The target is the cell fate regulator YlbF (YheA/YmcA/DUF963 family) from Tissierellia.

Target sequence: MNAYDEAHRLAKSIKESDEYKEYLEKQKKAFLNEKNKEMIEDLRQRAFEIQMEQLSGNEVSEEKVEKVQKLQDVLMLNPDIKDYFMAEMRFSQLIADIYDIIEEAVNVDIEEK

Starting minibinder sequence: SPSLAEDITAILFNATWDIAMALWRARKKVRPGDEEGERLVREIEDLRIRALRILMSGDGDLGEAIRLVRRAERLLERLERRI

Modelled complex:
Amino acid sequence: MNAYDEAHRLAKSIKESDEYKEYLEKQKKAFLNEKNKEMIEDLRQRAFEIQMEQLSGNEVSEEKVEKVQKLQDVLMLNPDIKDYFMAEMRFSQLIADIYDIIEEAVNVDIEEK
Amino acid sequence: SPSLAEDITAILFNATWDIAMALWRARKKVRPGDEEGERLVREIEDLRIRALRILMSGDGDLGEAIRLVRRAERLLERLERRI
Repeated sequence: MNAYDEAHRLAKSIKESDEYKEYLEKQKKAFLNEKNKEMIEDLRQRAFEIQMEQLSGNEVSEEKVEKVQKLQDVLMLNPDIKDYFMAEMRFSQLIADIYDIIEEAVNVDIEEK
Repeated sequence: SPSLAEDITAILFNATWDIAMALWRARKKVRPGDEEGERLVREIEDLRIRALRILMSGDGDLGEAIRLVRRAERLLERLERRI
């Protein structure tokens, strides 16, 4: 058994995980309704624009952020959209947990240099 | 269809946005003079922006972005318990 084989098995395990499968299933289901897909894409574009503005060093008005927050809250009332966003969060948590395990195992934090 | 790496990048990008939303809600509840609460707000925002910068760079260290997001989420939980 060698590290390259285990790395491939880890990647396969992530692809076969309940978290990733649910993410893909909930995304597919949420996108079946074209209106829901369009609203999700609109939300993501608005969030992207705000975050790019922040990366450019510009302050973004609280009012602009609040409008996008309200849109997201309304979208979360839809069960298919809510399920998709929750599946995203759970998959994100799995990825973070895996990286914590790898980092702890190697006991090295190179980027803190 | 997108690769696993592209899906991971996308969910991390969305996680930075979720942190931003939660932080904007939480900072309204930090009381004037709560120096620790104010420090947490600033640290979470710094971590979030650093993670976002990595995710948008295209040659960034995905592992570092994951760690920054995770740390920001843990600090956000701590902030939310204070308020």

All structures and binding effects described here are computed predictions, and none should be taken as an experimental finding.

## Variant 1: position 48

Arg48Ala removed a side chain on the binder's second helix that hydrogen-bonded to target Gln51 and Gln54. Placed in the starting design, it seemed unfavorable to predicted binding. Alanine made no lasting contact, so the lost hydrogen bonds were the likely cost. The starting design remained the parent, meaning the best design so far and the basis of the next variant.

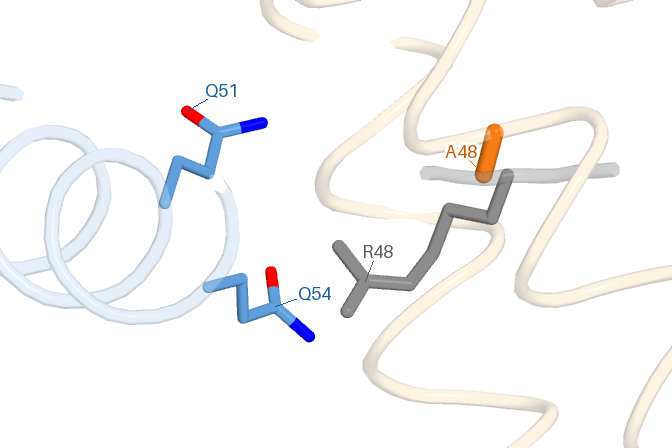
Arg48Ala beside target Gln51 and Gln54, with the old side chain gray, the new one orange and target residues blue. Here and below, any dashes link polar atoms that lie close in one sampled model; only those that persist from model to model count as bonds in the text.

## Variant 2: positions 24, 43, 48 and 53

Trp24Phe, Glu43Gln, Arg48Ser and Arg53Ala were assessed together. In the parent, Trp24 lay against target Val65, Arg48 bonded to target Gln51 and Gln54, Arg53 rested on target Leu55, and Glu43 had no stable partner. The predicted verdict was a loss. Phe24 spread across target Glu62, Val65 and Glu66, but Ala53 only grazed Leu55, and neither Gln43 nor Ser48 engaged the target. Removing Arg48 probably contributed again.

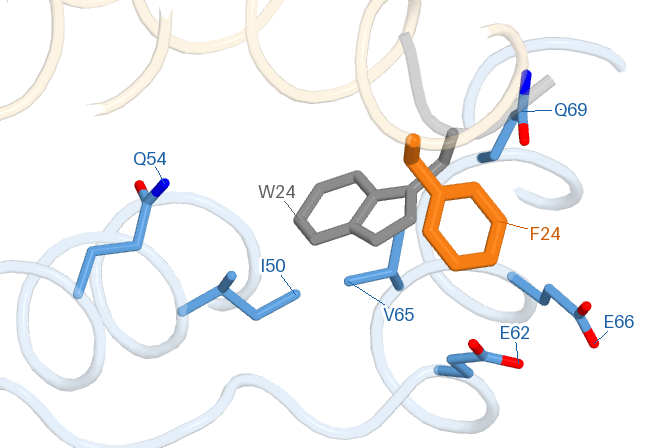
Trp24Phe near target Glu62, Val65 and Glu66.

## Variant 3: positions 14, 24, 48 and 53

Asn14Trp replaced a first-helix residue that touched target Arg44 and hydrogen-bonded to Glu88. Trp24Leu, Arg48Thr and Arg53Tyr changed the residues facing target Val65, the glutamine pair and Leu55, respectively. The variant's affinity was estimated to be far below the parent's. Trp14 met target Leu43, Arg44, Ala47 and Glu88 but made no hydrogen bond. Leu24 kept its contact, Thr48 had none, and Tyr53 made little. The added bulk apparently could not make up for polar bonds lost at both 14 and 48.

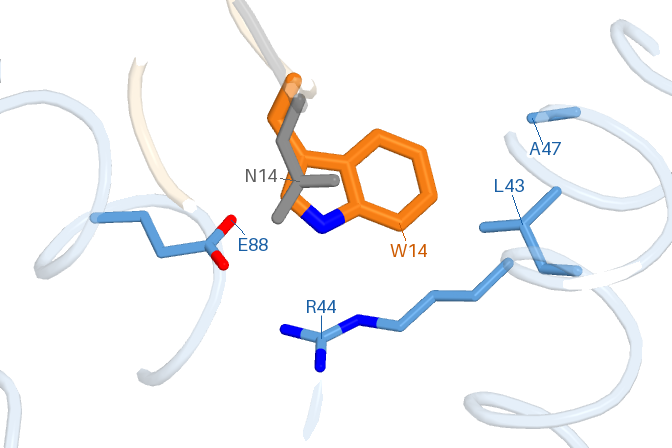
Asn14Trp among target Leu43, Arg44, Ala47 and Glu88.

## Variant 4: position 12

Leu12Trp enlarged a first-helix residue that only brushed target Ser92. In the parent, it appeared to favor modelled binding, and it was carried forward. The indole settled against target Ser92 and Ala96, while binder Arg70 gained a hydrogen bond to the Ala96 backbone and binder Ile66 left target Ile95. Small side chains on a helix leave a shallow surface, which a broad ring probably covered better than leucine.

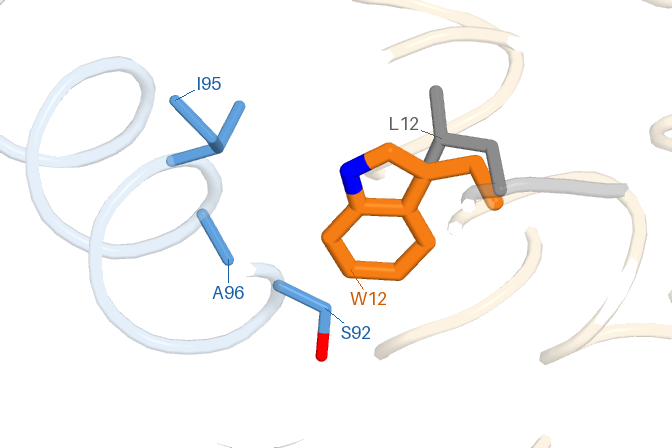
Leu12Trp beside target Ser92, Ile95 and Ala96.

## Variant 5: positions 14, 17 and 53

Asn14Trp and Arg53Leu, opposite target Arg44 and Leu55, were evaluated with Trp17Leu. Binder Trp17 had nestled among target Ala47, Ile50, Gln51 and Val68 and hydrogen-bonded to Gln72. The computed verdict was a large loss. Leu17 reached only Ala47, Trp14 touched Arg44 without bonding to target Glu88, and Leu53 stayed on Leu55. Vacating the Trp17 site was a plausible cause, though Asn14Trp may have shared the blame.

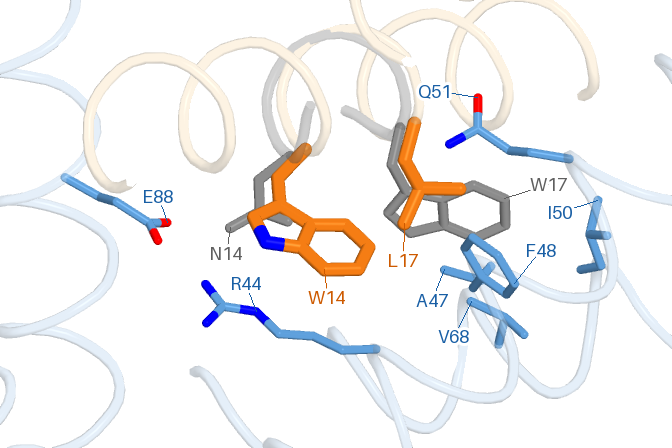
Trp17Leu and Asn14Trp with target Arg44, Ala47, Ile50, Gln51, Val68 and Glu88.

## Variant 6: positions 7, 13, 14 and 21

Asp7His, Phe13Leu, Asn14Ser and Met21Leu all fell on the first helix. Asp7 had contacted target Tyr20 and Tyr23, Phe13 target Phe48, Asn14 target Arg44 and Glu88, and Met21 target Gln69. Estimated affinity was lower than the parent's. His7 moved its hydrogen bond from Tyr20 to Tyr23, Leu21 stayed on Gln69 without the earlier backbone hydrogen bond, and Leu13 and Ser14 made only glancing contacts. Several small losses may have added up, but the contacts singled out no culprit.

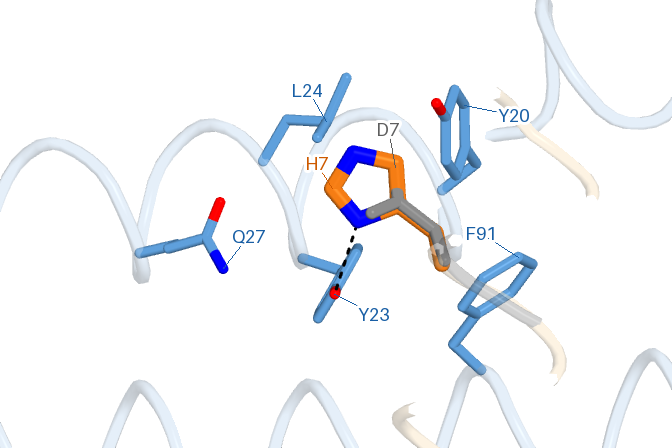
Asp7His near target Tyr20, Tyr23 and Leu24.

## Variant 7: positions 4, 66 and 67

Leu4Gln came with Ile66Tyr and Arg67Lys on the third helix. Leu4 had sat against target Ile14, Lys15 and Tyr20, and Ile66 against target Ala96 and Tyr99, while Arg67 skimmed target Glu103 and Ile110. The set seemed strongly unfavorable to predicted binding. Tyr66 added hydrogen bonds to target Asp100 and the nearby backbone, but Gln4 scarcely reached Tyr20 and Lys67 found no partner. Putting a polar amide in leucine's hydrophobic site probably outweighed the new bonds, although no substitution was isolated.

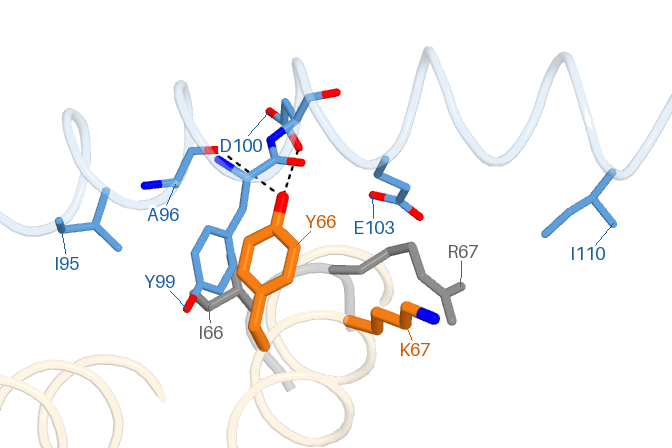
Ile66Tyr and Arg67Lys with target Ala96, Tyr99, Asp100 and Glu103.

## Variant 8: positions 11, 67 and 71

Ile11Phe, Arg67Trp and Arg71Val were assessed next. Ile11 had lain against target Tyr23, Phe91 and Ser92, Arg67 loosely by target Glu103, and Arg71 on target Glu111. The verdict was a large predicted loss. Phe11 added target Glu88 and Trp67 hydrogen-bonded to Glu103, whereas Val71 lost contact and binder Asp7 no longer rested on target Tyr20. Crowding by the larger rings was possible, but the contacts did not explain so steep a fall.

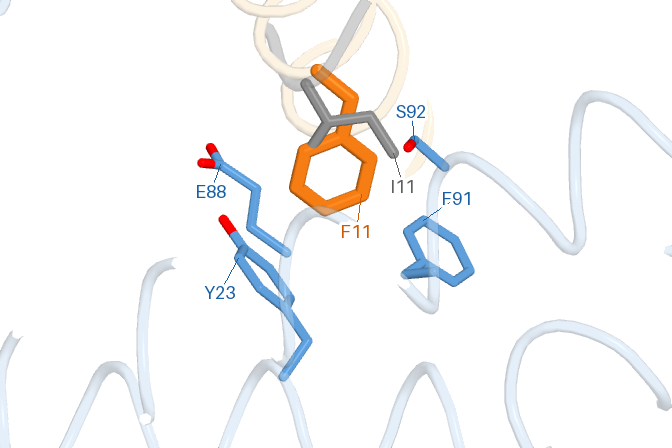
Ile11Phe among target Tyr23, Glu88, Phe91 and Ser92.

## Variant 9: positions 15, 21 and 52

This variant combined Ala15Arg, Met21Leu and Leu52Phe. Ala15 had no stable contact, Met21 met target Gln69, and Leu52, on the second helix, touched target Gln51 and Leu55. Affinity was estimated to be higher than the parent's, and all three substitutions were kept. Arg15 reached target Met89 and hydrogen-bonded to Ser92 and Gln93. Phe52 extended the old patch to target Phe48 and Met52, both natural partners for an aromatic ring, while Leu21 remained on Gln69. Either enlarged side chain could have supplied the gain.

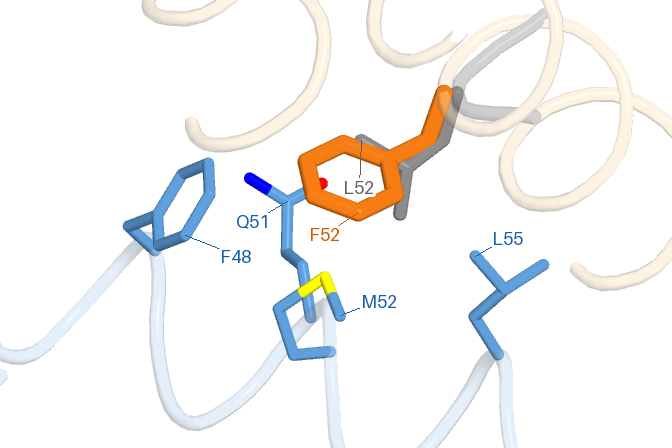
Leu52Phe against target Phe48, Gln51, Met52 and Leu55.

## Variant 10: position 8

Ile8Glu replaced a first-helix residue seated on target Phe91 and Ile95. In the parent, it appeared highly unfavorable to modelled binding. The variant could not be placed reliably on the target, so its contacts were unknown. The likely problem was the cost of stripping water from a carboxylate against a nonpolar surface.

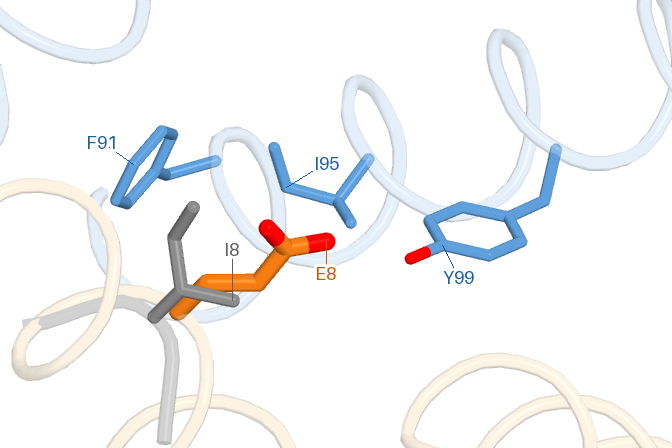
Ile8Glu, laid onto the earlier design's pose, near target Phe91, Ile95 and Tyr99.

## Variant 11: positions 15, 52 and 71

Arg15Gln, Phe52Ser and Arg71Asp were evaluated together. Arg15 had engaged target Met89, Ser92 and Gln93, Phe52 covered the patch around target Met52, and Arg71 formed a salt bridge with target Glu111. The prediction came back as a loss. Gln15 retained only Ser92, Ser52 offered just a hydrogen bond to target Gln51, and Asp71 broke the bridge. Uncovering the hydrophobic patch probably mattered, though the effects could not be separated.

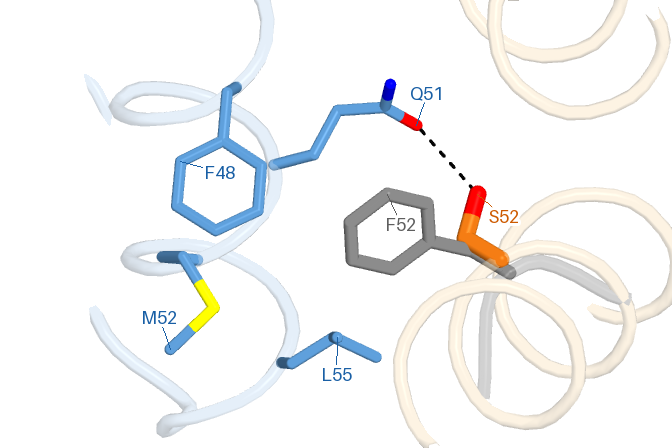
Phe52Ser opposite target Phe48, Gln51, Met52 and Leu55.

## Variant 12: position 11

Ile11Ala trimmed a side chain touching target Tyr23, Glu88, Phe91 and Ser92. Estimated affinity stayed close to that of the parent, which was retained. Ala11 kept only Glu88, but binder Leu4 picked up target Phe91 and binder Asn14 settled against Glu88. Neighbors may have compensated, or Ile11 may have contributed less than its contacts suggested.

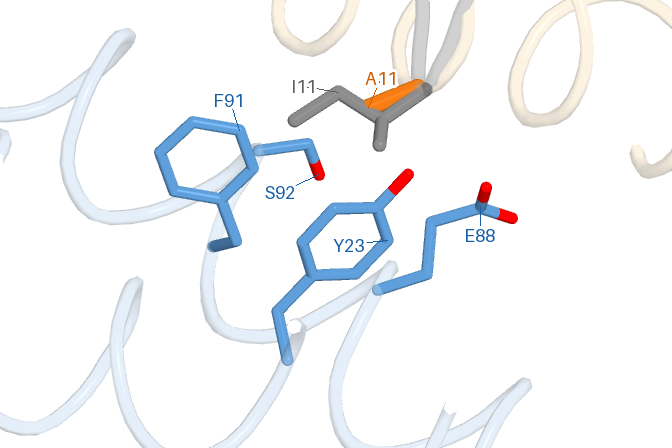
Ile11Ala with target Tyr23, Glu88, Phe91 and Ser92.

## Variant 13: positions 28, 70 and 74

Lys28His, Arg70Lys and Arg74His altered basic residues. Lys28 had paired with target Glu66, Arg70 with target Asp100, and Arg74 lay along the target's tail, Glu111 to Lys113. Together they seemed inconsequential for predicted binding and were not kept. Lys70 preserved its salt bridge, His28 merely brushed target Glu62, and His74 let go. The lost contacts were probably peripheral ones that water could readily replace.

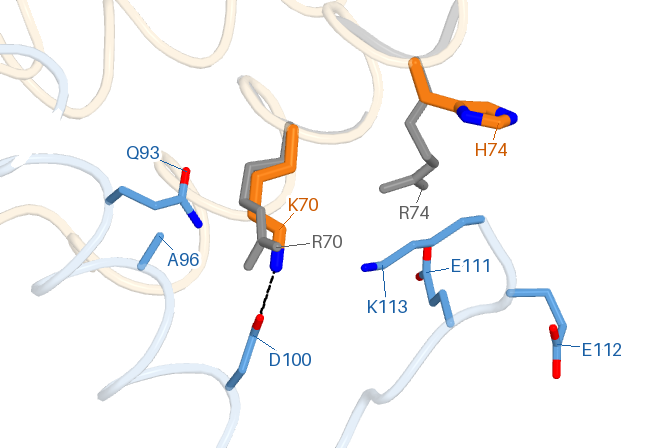
Arg70Lys and Arg74His near target Ala96, Asp100 and Glu111 to Lys113.

## Variant 14: position 4

Leu4Ser was assessed alone, removing the leucine that lay against target Ile14, Lys15 and Tyr20. The computed verdict was a loss. Ser4 made no lasting contact, and binder Asp7 also came away from target Tyr20 and Tyr23. As with the earlier glutamine, this suggested that a hydrophobic residue here held down the start of the first helix.

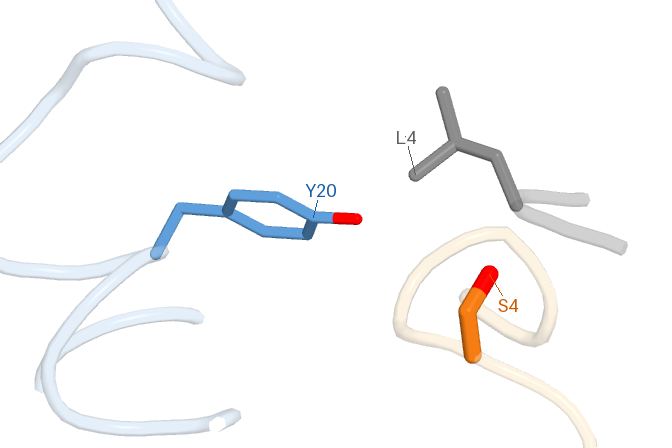
Leu4Ser near target Tyr20, with the old binder laid onto the new pose.

## Variant 15: positions 7, 14, 15 and 68

Asp7Glu, Asn14Ser, Arg15Ala and Leu68Val came together. Asp7 had bonded to target Tyr20, Asn14 to target Glu88, and Arg15 to target Ser92 and Gln93; Leu68 had no steady partner. Affinity was estimated to fall below the parent's. Glu7 bonded to target Tyr23 instead, Ser14 kept the Glu88 bond, and neither Ala15 nor Val68 engaged the target. Losing Arg15 was the clearest change and the likeliest cause.

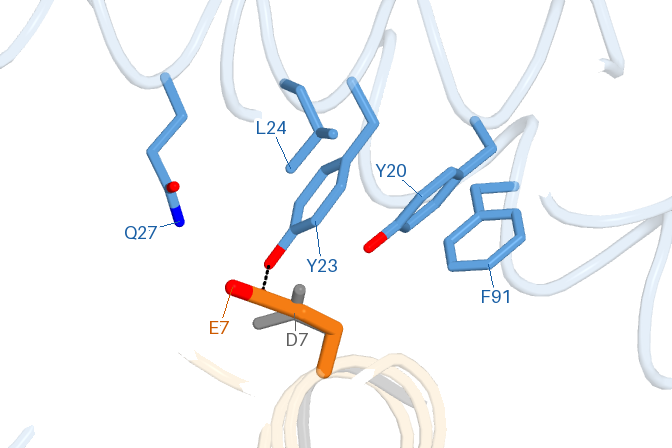
Asp7Glu beside target Tyr20 and Tyr23.

## Variant 16: position 7

Asp7His, now on its own, replaced the aspartate that touched target Tyr20 and Tyr23 and hydrogen-bonded to the former. It appeared to make little difference to modelled binding, so the parent stood. His7 touched both rings, added target Leu24 and bonded to Tyr23, apparently an even trade. That pointed to the other substitutions as the source of the loss in variant 6.

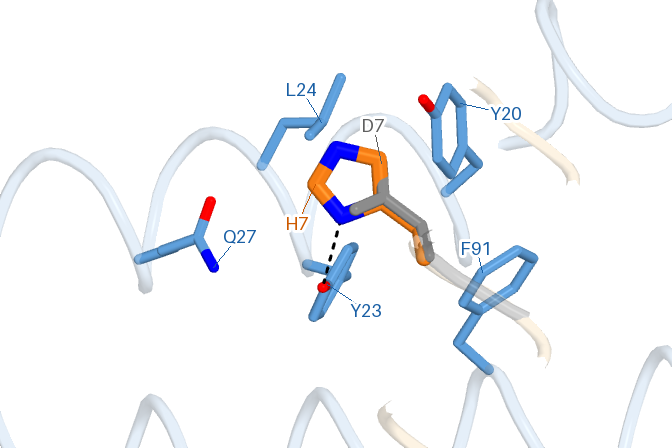
Asp7His with target Tyr20, Tyr23 and Leu24.

## Variant 17: positions 10, 13, 20 and 41

Ala10Gln, Phe13Leu, Ala20Phe and Val41Ile were evaluated as a set. Of the old residues, only Phe13 had a stable contact, with target Phe48. The predicted verdict was a gain, and this became the parent. Phe20 reached target Ile50 and Val65, while Gln10 and Leu13 only grazed target Arg44 and Gln51, respectively, and Ile41 made no steady contact. The new ring on an aliphatic patch was the most plausible source, though it was not tested alone.

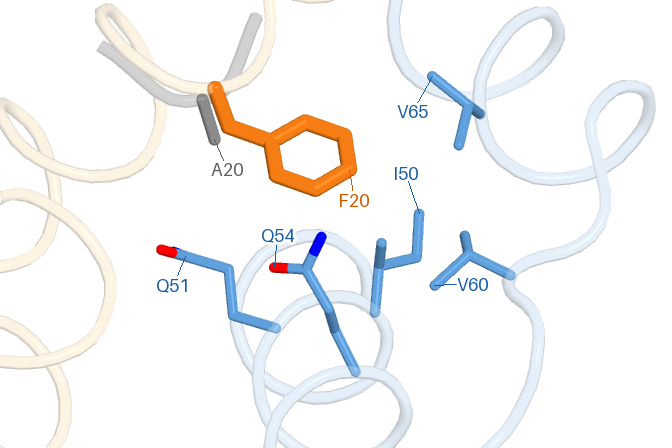
Ala20Phe beside target Ile50 and Val65.

## Variant 18: positions 48, 52 and 63

Arg48Glu was joined by Phe52Ile and Gly63Ile. Arg48 had bonded to target Gln51 and Gln54, Phe52 covered target Phe48, Gln51, Met52 and Leu55, and Gly63 hardly met target Tyr99 and Glu103. The variant's estimated affinity was lower than the parent's. Glu48 lost the hydrogen bonds and Ile52 gave up Phe48 and Met52. Ile63 did settle on Tyr99, but that apparently could not offset the losses on the second helix.

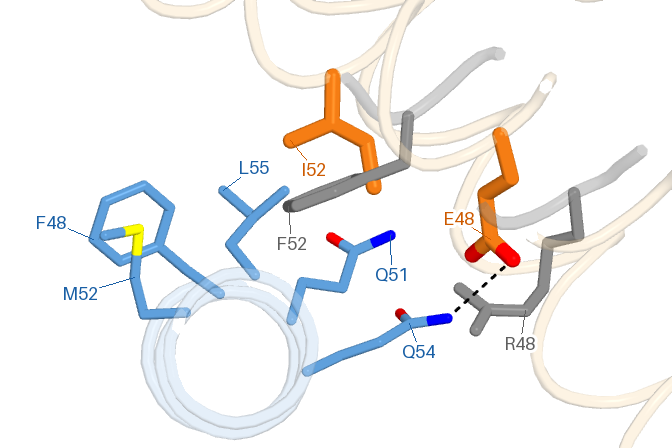
Phe52Ile and Arg48Glu with target Phe48, Gln51, Met52, Gln54 and Leu55.

## Variant 19: positions 11, 12, 14 and 20

Ile11Ala, Trp12Met, Asn14Ser and Phe20Tyr reworked the first helix. Ile11 and Trp12 had shared the surface around target Ser92, Asn14 bonded to target Arg44 and Glu88, and Phe20 lay on target Ile50 and Val65. The combination seemed neutral for predicted binding and was not adopted. Ala11 kept most of its neighbors, Met12 exchanged target Ala96 for Ile95, Ser14 still bonded to Glu88, and Tyr20 matched phenylalanine's contacts. Much the same surface stayed covered, which probably explained the tolerance.

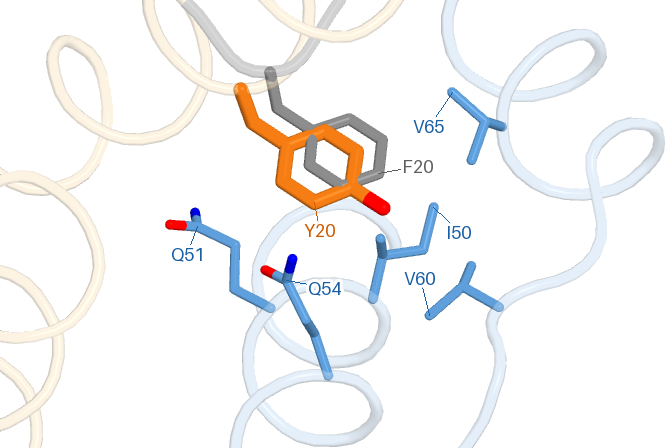
Phe20Tyr beside target Ile50 and Val65.

## The resulting design and the target's preferences

The best design was variant 17, predicted to bind far better than the start, with a confidently modelled interface. It carried Ala10Gln, Leu12Trp, Phe13Leu, Ala15Arg, Ala20Phe, Met21Leu, Val41Ile and Leu52Phe.

Final sequence: SPSLAEDITQIWLNRTWDIFLALWRARKKVRPGDEEGERLIREIEDLRIRAFRILMSGDGDLGEAIRLVRRAERLLERLERRI

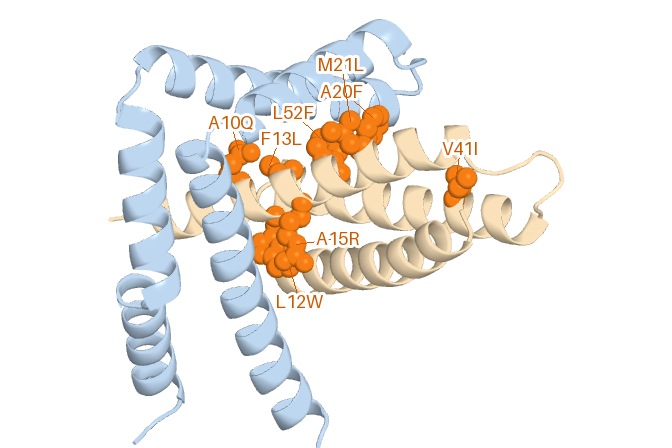
The whole final complex, with the target pale blue, the binder pale orange and side chains that differ from the start as orange spheres.

The predictions favored hydrophobic anchors along the binder's first helix: Leu4 against target Ile14 and Tyr20, Ile8 against target Phe91 and Ile95, and Trp12 over target Ser92 and Ala96. Single substitutions supported each, although methionine served at 12 in one combination. Combined substitutions also pointed to Trp17 beside target Ile50 and Val68, an aromatic ring at 20 over target Ile50 and Val65, and Phe52 on target Phe48 and Met52.

Among polar contacts, the predictions favored long hydrogen-bond donors: Arg48 reaching target Gln51 and Gln54 and, less certainly, Arg15 reaching target Ser92. They tolerated histidine at binder position 7, alanine at 11 and the changes tried at 28, 70 and 74. They disfavored a negative charge at 8, polar residues at 4 and every replacement tried at 48. Tryptophan at 14, phenylalanine at 11 and leucine at 17 appeared only in combinations with large predicted losses, which argued for keeping 14 small and polar, 11 aliphatic and 17 a tryptophan.